# Fitting a minibinder to a DUF6683 protein

A tyrosine sits in the middle of this binding site, its large ring carried on a helix rich in small alanines. It belongs to a DUF6683 family protein from Halomonas desiderata, and the sequence here may be just one domain of that protein.

Target: MASQFDELLRYNQMDPTDLADALTAYTVVMWLVANDRLDGQSDPARLKAVSEQIGPQFRAAPELRSLSPEQRAAEYERVAAMSLYGIAAYTAFEQKGDRSAKAELQAAAQESMQRVGWDLAALDITHRGFKPRR

Starting binder: DDDDDDDRDGRRSFFGLMSRALRERRSRRDDDDDDLESELEFILRKAYSDDESNIKYAVDKVRDFWNDFAEFLIRIIGRRRRQ

Predicted complex (target, then binder):
Amino acid sequence: MASQFDELLRYNQMDPTDLADALTAYTVVMWLVANDRLDGQSDPARLKAVSEQIGPQFRAAPELRSLSPEQRAAEYERVAAMSLYGIAAYTAFEQKGDRSAKAELQAAAQESMQRVGWDLAALDITHRGFKPRR
Amino acid sequence: DDDDDDDRDGRRSFFGLMSRALRERRSRRDDDDDDLESELEFILRKAYSDDESNIKYAVDKVRDFWNDFAEFLIRIIGRRRRQ
């Protein structure tokens, strides 16, 4: 499980030993699901830009800096699982053409991140990271 | 209206890498055995089902995981926004 997620991070020029990059990738997956873009082309340069934009705030968070190596590895596995579960469900619904189930998954991603304070539907991923959609 | 049609790799998307890994797991007939990979396989089986209750289960399960994880993210991001 984690090895597939590691490959996703490396392909997108992210560091699979960095929990902040893992959290960044999770946020991008949630944005892609919410906006029905997960089956679109990969753009490592944009994902790298997102990592540079939001990664530092994750790295600065006391809640992450205080984790032991064992706790950090456990959180990485959790982040990988959350990302992969979403990708798996989206992939199945997309392949089946199940628009209703896909729409529910999109709403779930949007709802979850709105609770965190991020309105994914109001954001675009640009070469400078997340920016308000105009 | 801006140009961003440079890096077009197409086949190396999140989908491409994950679809390959998932395809390999689906070819095995060994289910409900172990922990973390069992949960992913279980979600996949429910999501690929034609039964509406199984499909709803898959969506609800992912939603629950995401919402539980969101509480952790709120502590990280919300704390920063208080400044």

The binder has 83 residues and four helices, with the last three making most of the contact. Every structure and outcome here is a computed prediction, untested in the lab. Each candidate is built from and compared with the reference, the best design so far.

## 1. Position 70

Q: What does A70I do in the binder's fourth helix?

A: It brings a predicted loss and is dropped. The alanine only grazes the target's S112 and V116, while isoleucine presses against both and R115. Far away, the binder's F14 and F15 lose contacts around target L38 and D39, so the added bulk may shift the whole binder.

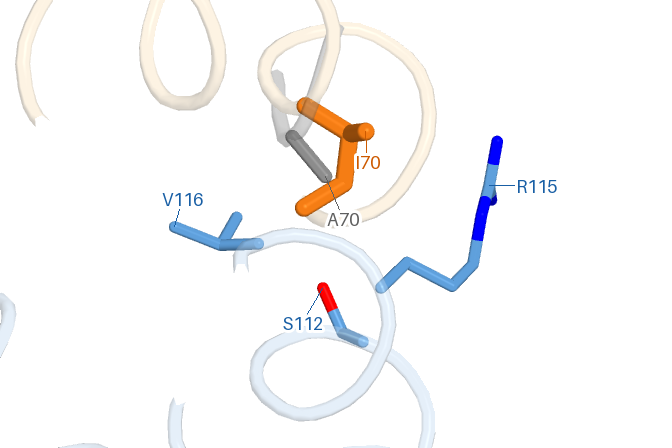
A70I beside target S112, R115 and V116, with the old side chain gray, the new one orange and target residues blue. Dashes in these pictures mark polar contacts in a single prediction; the discussion ignores those that don't recur across predictions.

## 2. Position 12

Q: What about R12M, in the loop before the second helix?

A: The prediction is essentially unchanged, and the reference stays. Methionine gives up arginine's packing against target Y11 but keeps the backbone hydrogen bond to it, which suggests this side chain contributes little.

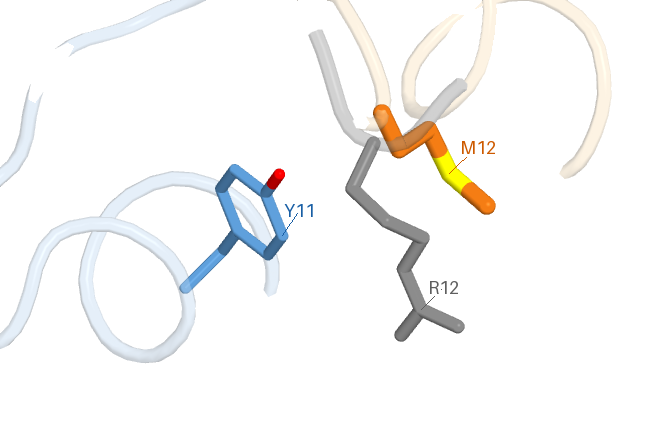
R12M next to target Y11.

## 3. Positions 7, 15, 18 and 68

Q: How does the conservative set D7E/F15Y/M18L/D68E fare?

A: It comes out level and is not kept. The binder's Y15 retains phenylalanine's contacts with target D39, Y90 and T91 and adds L38. Leucine at 18 meets target L84 and I87 just as methionine does, and neither new glutamate steadily touches the target.

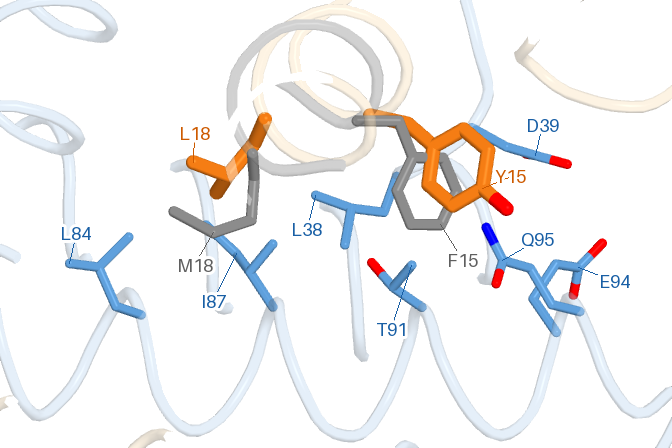
F15Y and M18L among target L38, D39, L84, I87 and T91.

## 4. Positions 4, 66, 74 and 79

Q: What comes of D4L/W66F/I74E/R79K?

A: No clear gain or loss is predicted, so the reference holds. The binder's W66 fills a hydrophobic pocket and hydrogen bonds to target M82 and S112. Phenylalanine keeps target M30, G86, A108 and A109 but loses those bonds.

Binder position 4 loses its salt bridge to target R46, E74 loosens the contact with target R115 and V116, and K79 hardly reaches the surface. The contacts don't explain why this costs so little.

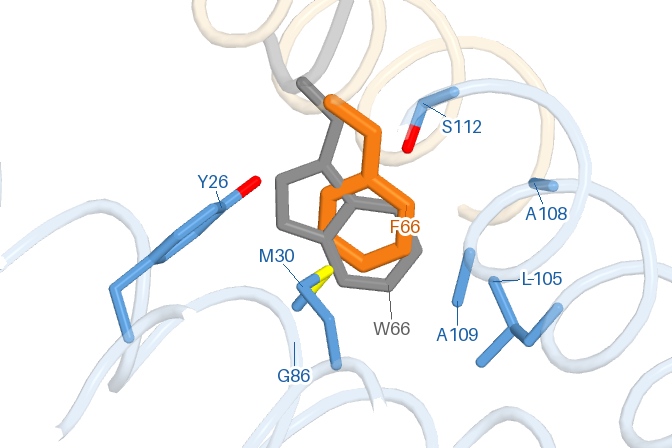
W66F in the pocket lined by target Y26, M30, G86, A108 and A109.

## 5. Positions 13, 47 and 72

Q: Where does S13R/A47Y/F72R lead?

A: To a large predicted loss, and the candidate is discarded. It has no reliable modelled placement, so only the old contacts offer clues. The binder's S13 skims target G40 and S42, its A47 lies against target F93 and K96, and its F72 rests on target L64 and E75. Crowding at 47 or a charge replacing the ring at 72 could be responsible, but neither is tested alone.

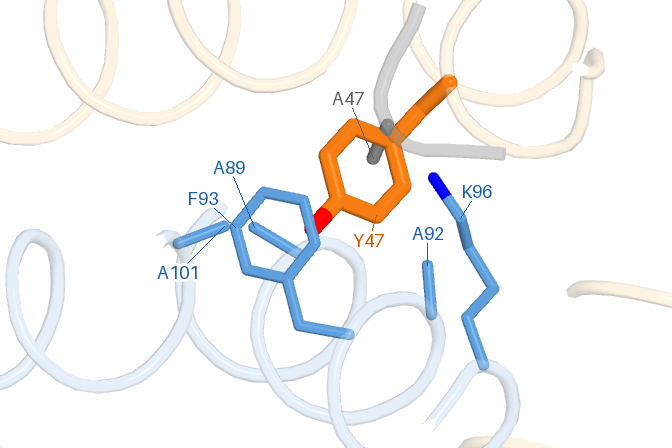
A47Y, laid onto the earlier design's pose, near target A89, A92, F93 and K96.

## 6. Positions 15, 44 and 59

Q: What happens with F15W/L44V/V59T?

A: The result is a predicted tie, and nothing carries forward. Tryptophan moves into the target's hydrophobic patch of L8, V29, L32, L38 and I87, while the binder's F14 loses part of that patch. The two rings may simply be trading space. The shorter V44 pulls back from target A88, and T59 keeps target F93 but loses E104.

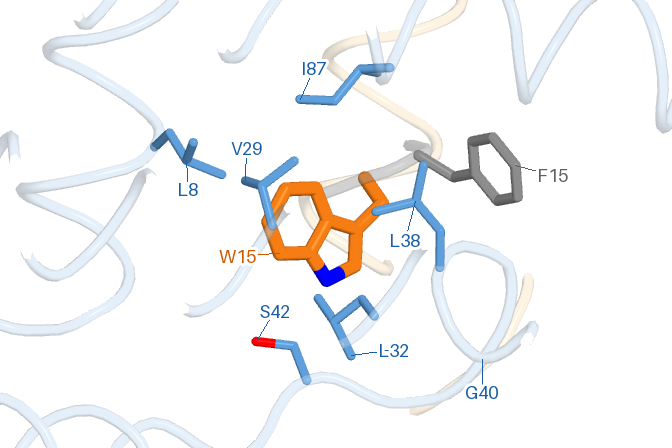
F15W with target L8, V29, L32, L38 and I87.

## 7. Position 15

Q: And F15Y by itself?

A: The prediction hardly moves, and phenylalanine stays. Tyrosine still touches target D39 and T91 and exchanges Y90 for E94. This partly polar edge of the site seems indifferent to the extra hydroxyl.

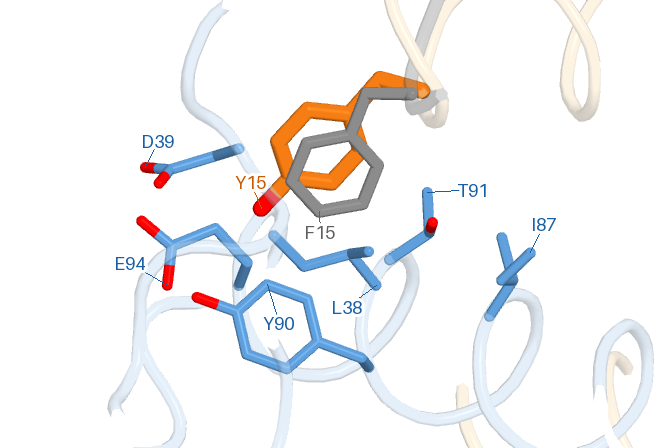
F15Y near target D39, Y90, T91 and E94.

## 8. Position 72

Q: What does the same substitution do as F72Y, in the fourth helix?

A: It gives a predicted gain and becomes the reference. Phenylalanine lies against target L64 and E75. Tyrosine lets go of L64, stays on E75 and hydrogen bonds to it. A hydroxyl is a natural partner for a carboxylate, which plausibly explains the gain, even though the binder's W66 loses its bond to target S112.

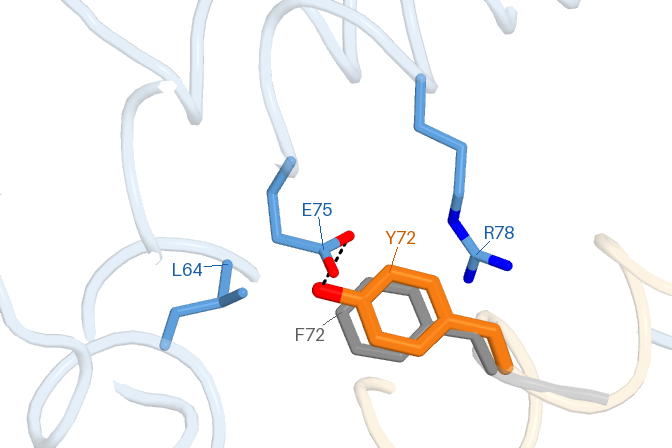
F72Y beside target L64, E75 and R78.

## 9. Positions 48, 70, 73 and 80

Q: How does Y48D/A70K/L73Y/R80Y compare?

A: A predicted loss rules it out. Binder position 48 gives up its packing against target A92 and its hydrogen bond to Q95. K70 leaves target S112 and ends up near the target's R78, where the positive charges may repel.

The new tyrosines do find partners: Y73 swaps some of leucine's hydrophobic neighbours and bonds to target T27, while Y80 goes from arginine's light touch on target Q57 to packing there and at W118. No single change can be blamed.

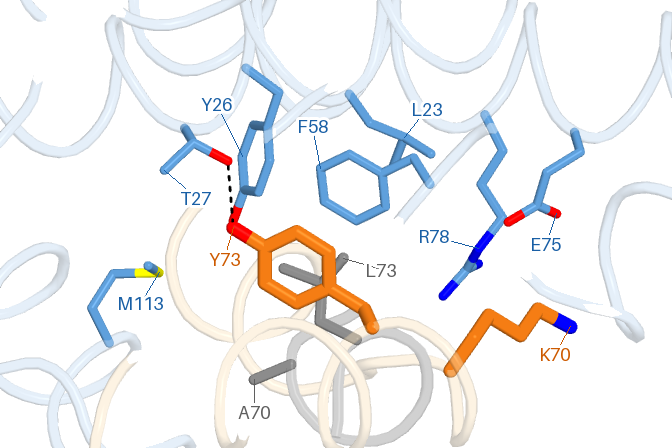
L73Y and A70K with target L23, Y26, T27, F58, R78 and M113.

## 10. Positions 5, 40, 63 and 73

Q: What is the effect of D5H/L40I/R63Y/L73N?

A: The predicted loss is severe, with no dependable docked structure, and the reference stands. In the reference, binder L73 nestles among target Y26, M113 and V116, an oily setting that would suit asparagine poorly. R63Y also removes a salt bridge to target E104, and L40I reshapes a side chain lying against target L84 and Y85. D5 only brushes the target. L73N is a reasonable suspect, but an unproven one.

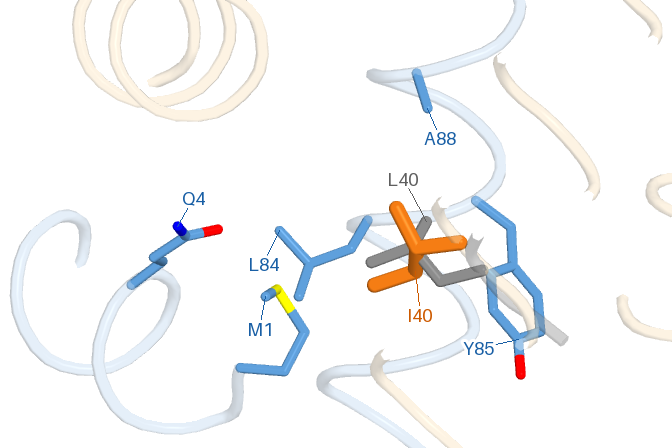
L40I near target M1, L84 and Y85.

## 11. Position 81

Q: What does R81F do near the binder's C-terminus?

A: It makes no real difference to the prediction and is set aside. Arginine has no stable contact, whereas phenylalanine reaches target Q57 and W118. Meanwhile the binder's Y72 loses its bond to target E75 and its L73 slips off target M113, perhaps cancelling any benefit.

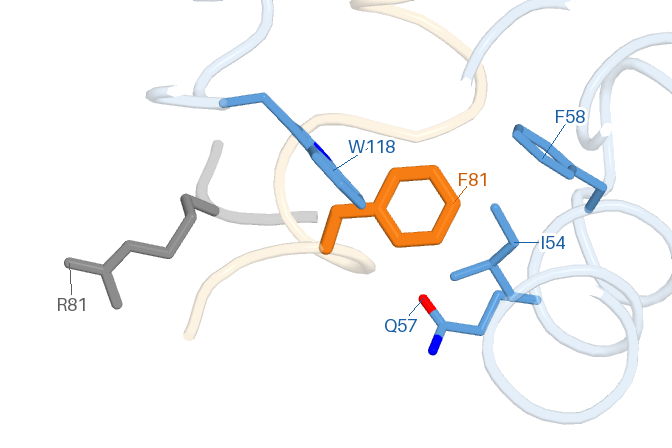
R81F near target Q57 and W118, with the old binder laid onto the new pose.

## 12. Position 5

Q: What about D5N, in the acidic first helix?

A: The candidate draws even, so aspartate remains. It only brushes target Q41, and asparagine makes no lasting contact. The binder's R79 also loses a salt bridge to target E63, at no apparent cost.

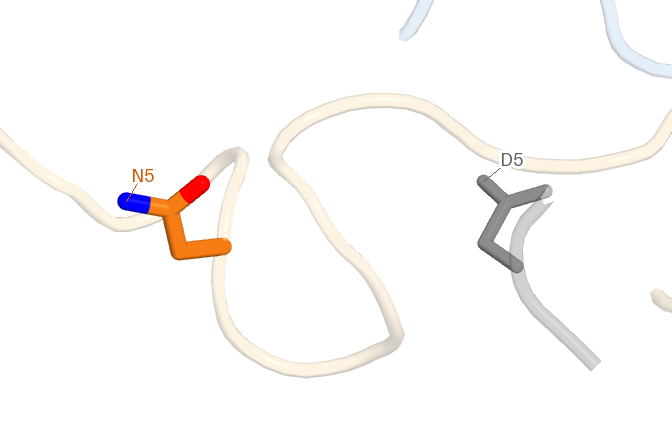
D5N, with the old binder laid onto the new pose and no target residue close enough to draw.

## 13. Positions 17, 48 and 66

Q: How does L17Q/Y48K/W66F turn out?

A: This is a predicted gain, and all three changes enter the reference. Glutamine keeps leucine's packing against target L8 and Y11 and adds a hydrogen bond to target N12. K48 loses tyrosine's hold on target A92 and Q95, while F66 sits against target M30, A108 and A109 with less reach than tryptophan.

The new bond is an appealing explanation, especially as W66F was part of a tie in candidate 4, but the changes are not separated.

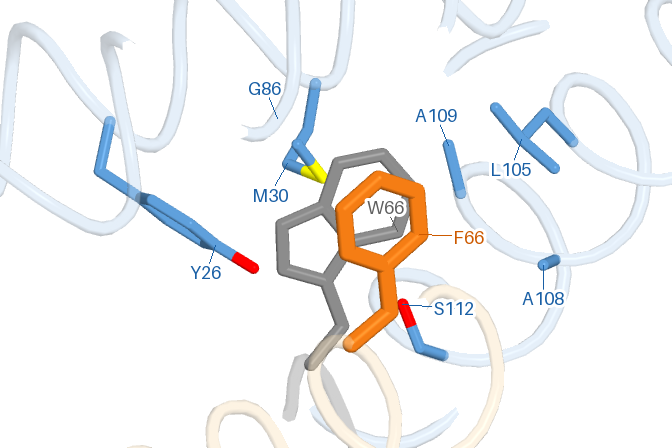
W66F among target M30, L105, A108 and A109.

## 14. Positions 15, 18, 22 and 59

Q: What follows from the trimming in F15A/M18L/L22V/V59A?

A: A predicted gain makes this the new reference. A15 largely withdraws from target L38 and T91. L18 keeps target L8 and I87, trading S83 and L84 for V29. V22 stays on target L84 and exchanges Y85 for A88, and A59 keeps target F93 and A101 while releasing E104 and L105.

The binder's R25 and R26 now reach target L84 and Y85. Smaller side chains may let the second helix settle better, though the credit belongs to the set.

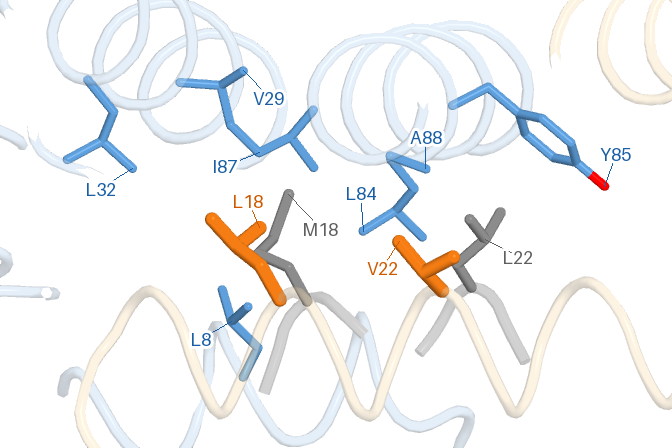
M18L and L22V against target L8, V29, L84, Y85, I87 and A88.

## 15. Position 17

Q: What does Q17K do?

A: It causes a steep predicted loss, so glutamine stays. Lysine still touches target L8 but loses Y11 and the hydrogen bond to N12. Further along the helix, binder E24 comes away from target S3 and Q4. Since leucine and glutamine both fit here, the spot probably prefers an uncharged side chain that can lie against that tyrosine.

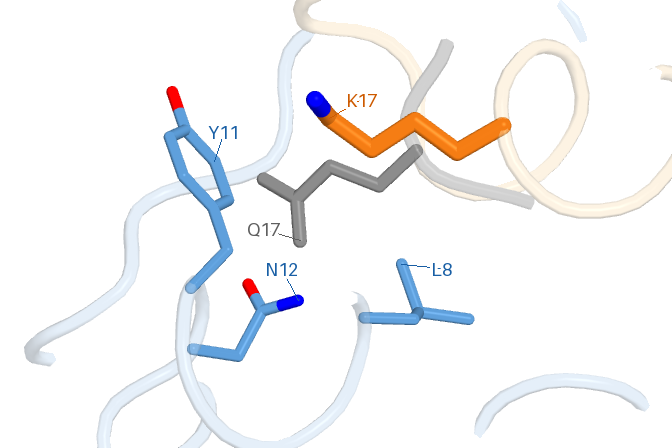
Q17K beside target L8, Y11 and N12.

## 16. Position 21

Q: And A21I, one turn further along?

A: Here too the predicted loss is large, and the change is rejected. Isoleucine touches the same target residues as alanine, Q4 and L84, yet binder E24 again loses target S3 and Q4, and binder F14 picks up new neighbours. The branched side chain probably wedges the helix out of place.

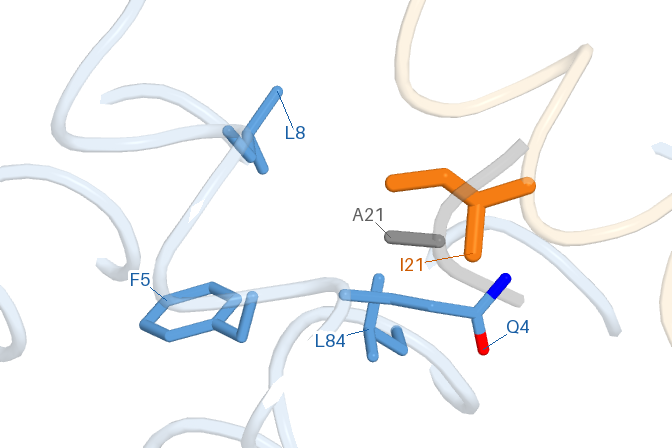
A21I among target Q4, F5, L8 and L84.

## What this target wants

The best design is candidate 14, carrying F15A/L17Q/M18L/L22V/Y48K/V59A/W66F/F72Y. It is a large predicted gain over the start, with a confidently modelled interface.

Final binder: DDDDDDDRDGRRSFAGQLSRAVRERRSRRDDDDDDLESELEFILRKAKSDDESNIKYAADKVRDFFNDFAEYLIRIIGRRRRQ

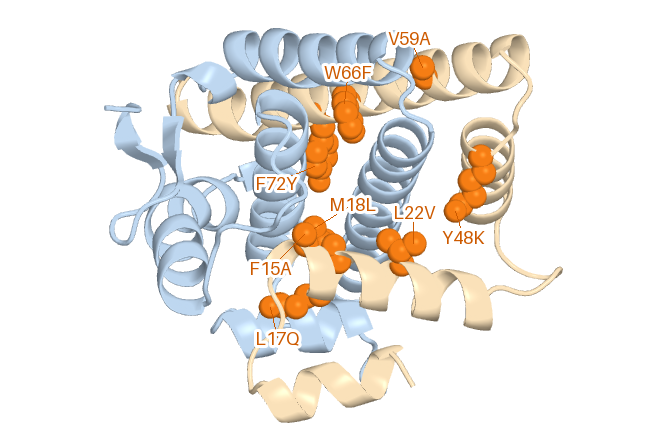
The final complex, with the target pale blue, the binder pale orange and side chains that differ from the start as orange spheres.

The predictions favor a hydrophobic core spread over three binder helices. Binder F14 and L18 cover the patch around target L8, and binder L40 and L44 flank the central tyrosine, target Y85. Binder F66 and F69 meet target M30, while binder L73 and I77 lie against target F58. Several of these positions are never varied, so their role rests on modelled contacts alone.

Around that core, the favored designs use matched polar partners: binder Y72 for target E75, and an uncharged Q17 for target Y11 and N12. Salt bridges from binder R63 to target E104 and binder E71 to target R115 line the rim. Binder positions 12 and 15 appear tolerant, and changes at 5 and 81 offer no predicted benefit.

Alanine is favored at binder positions 21 and 70, where isoleucine brings predicted losses, and lysine is best avoided at 17. With less certainty, because those changes came in groups, the predictions also argue against bulk at 47, arginine at 72 and a small polar residue at 73.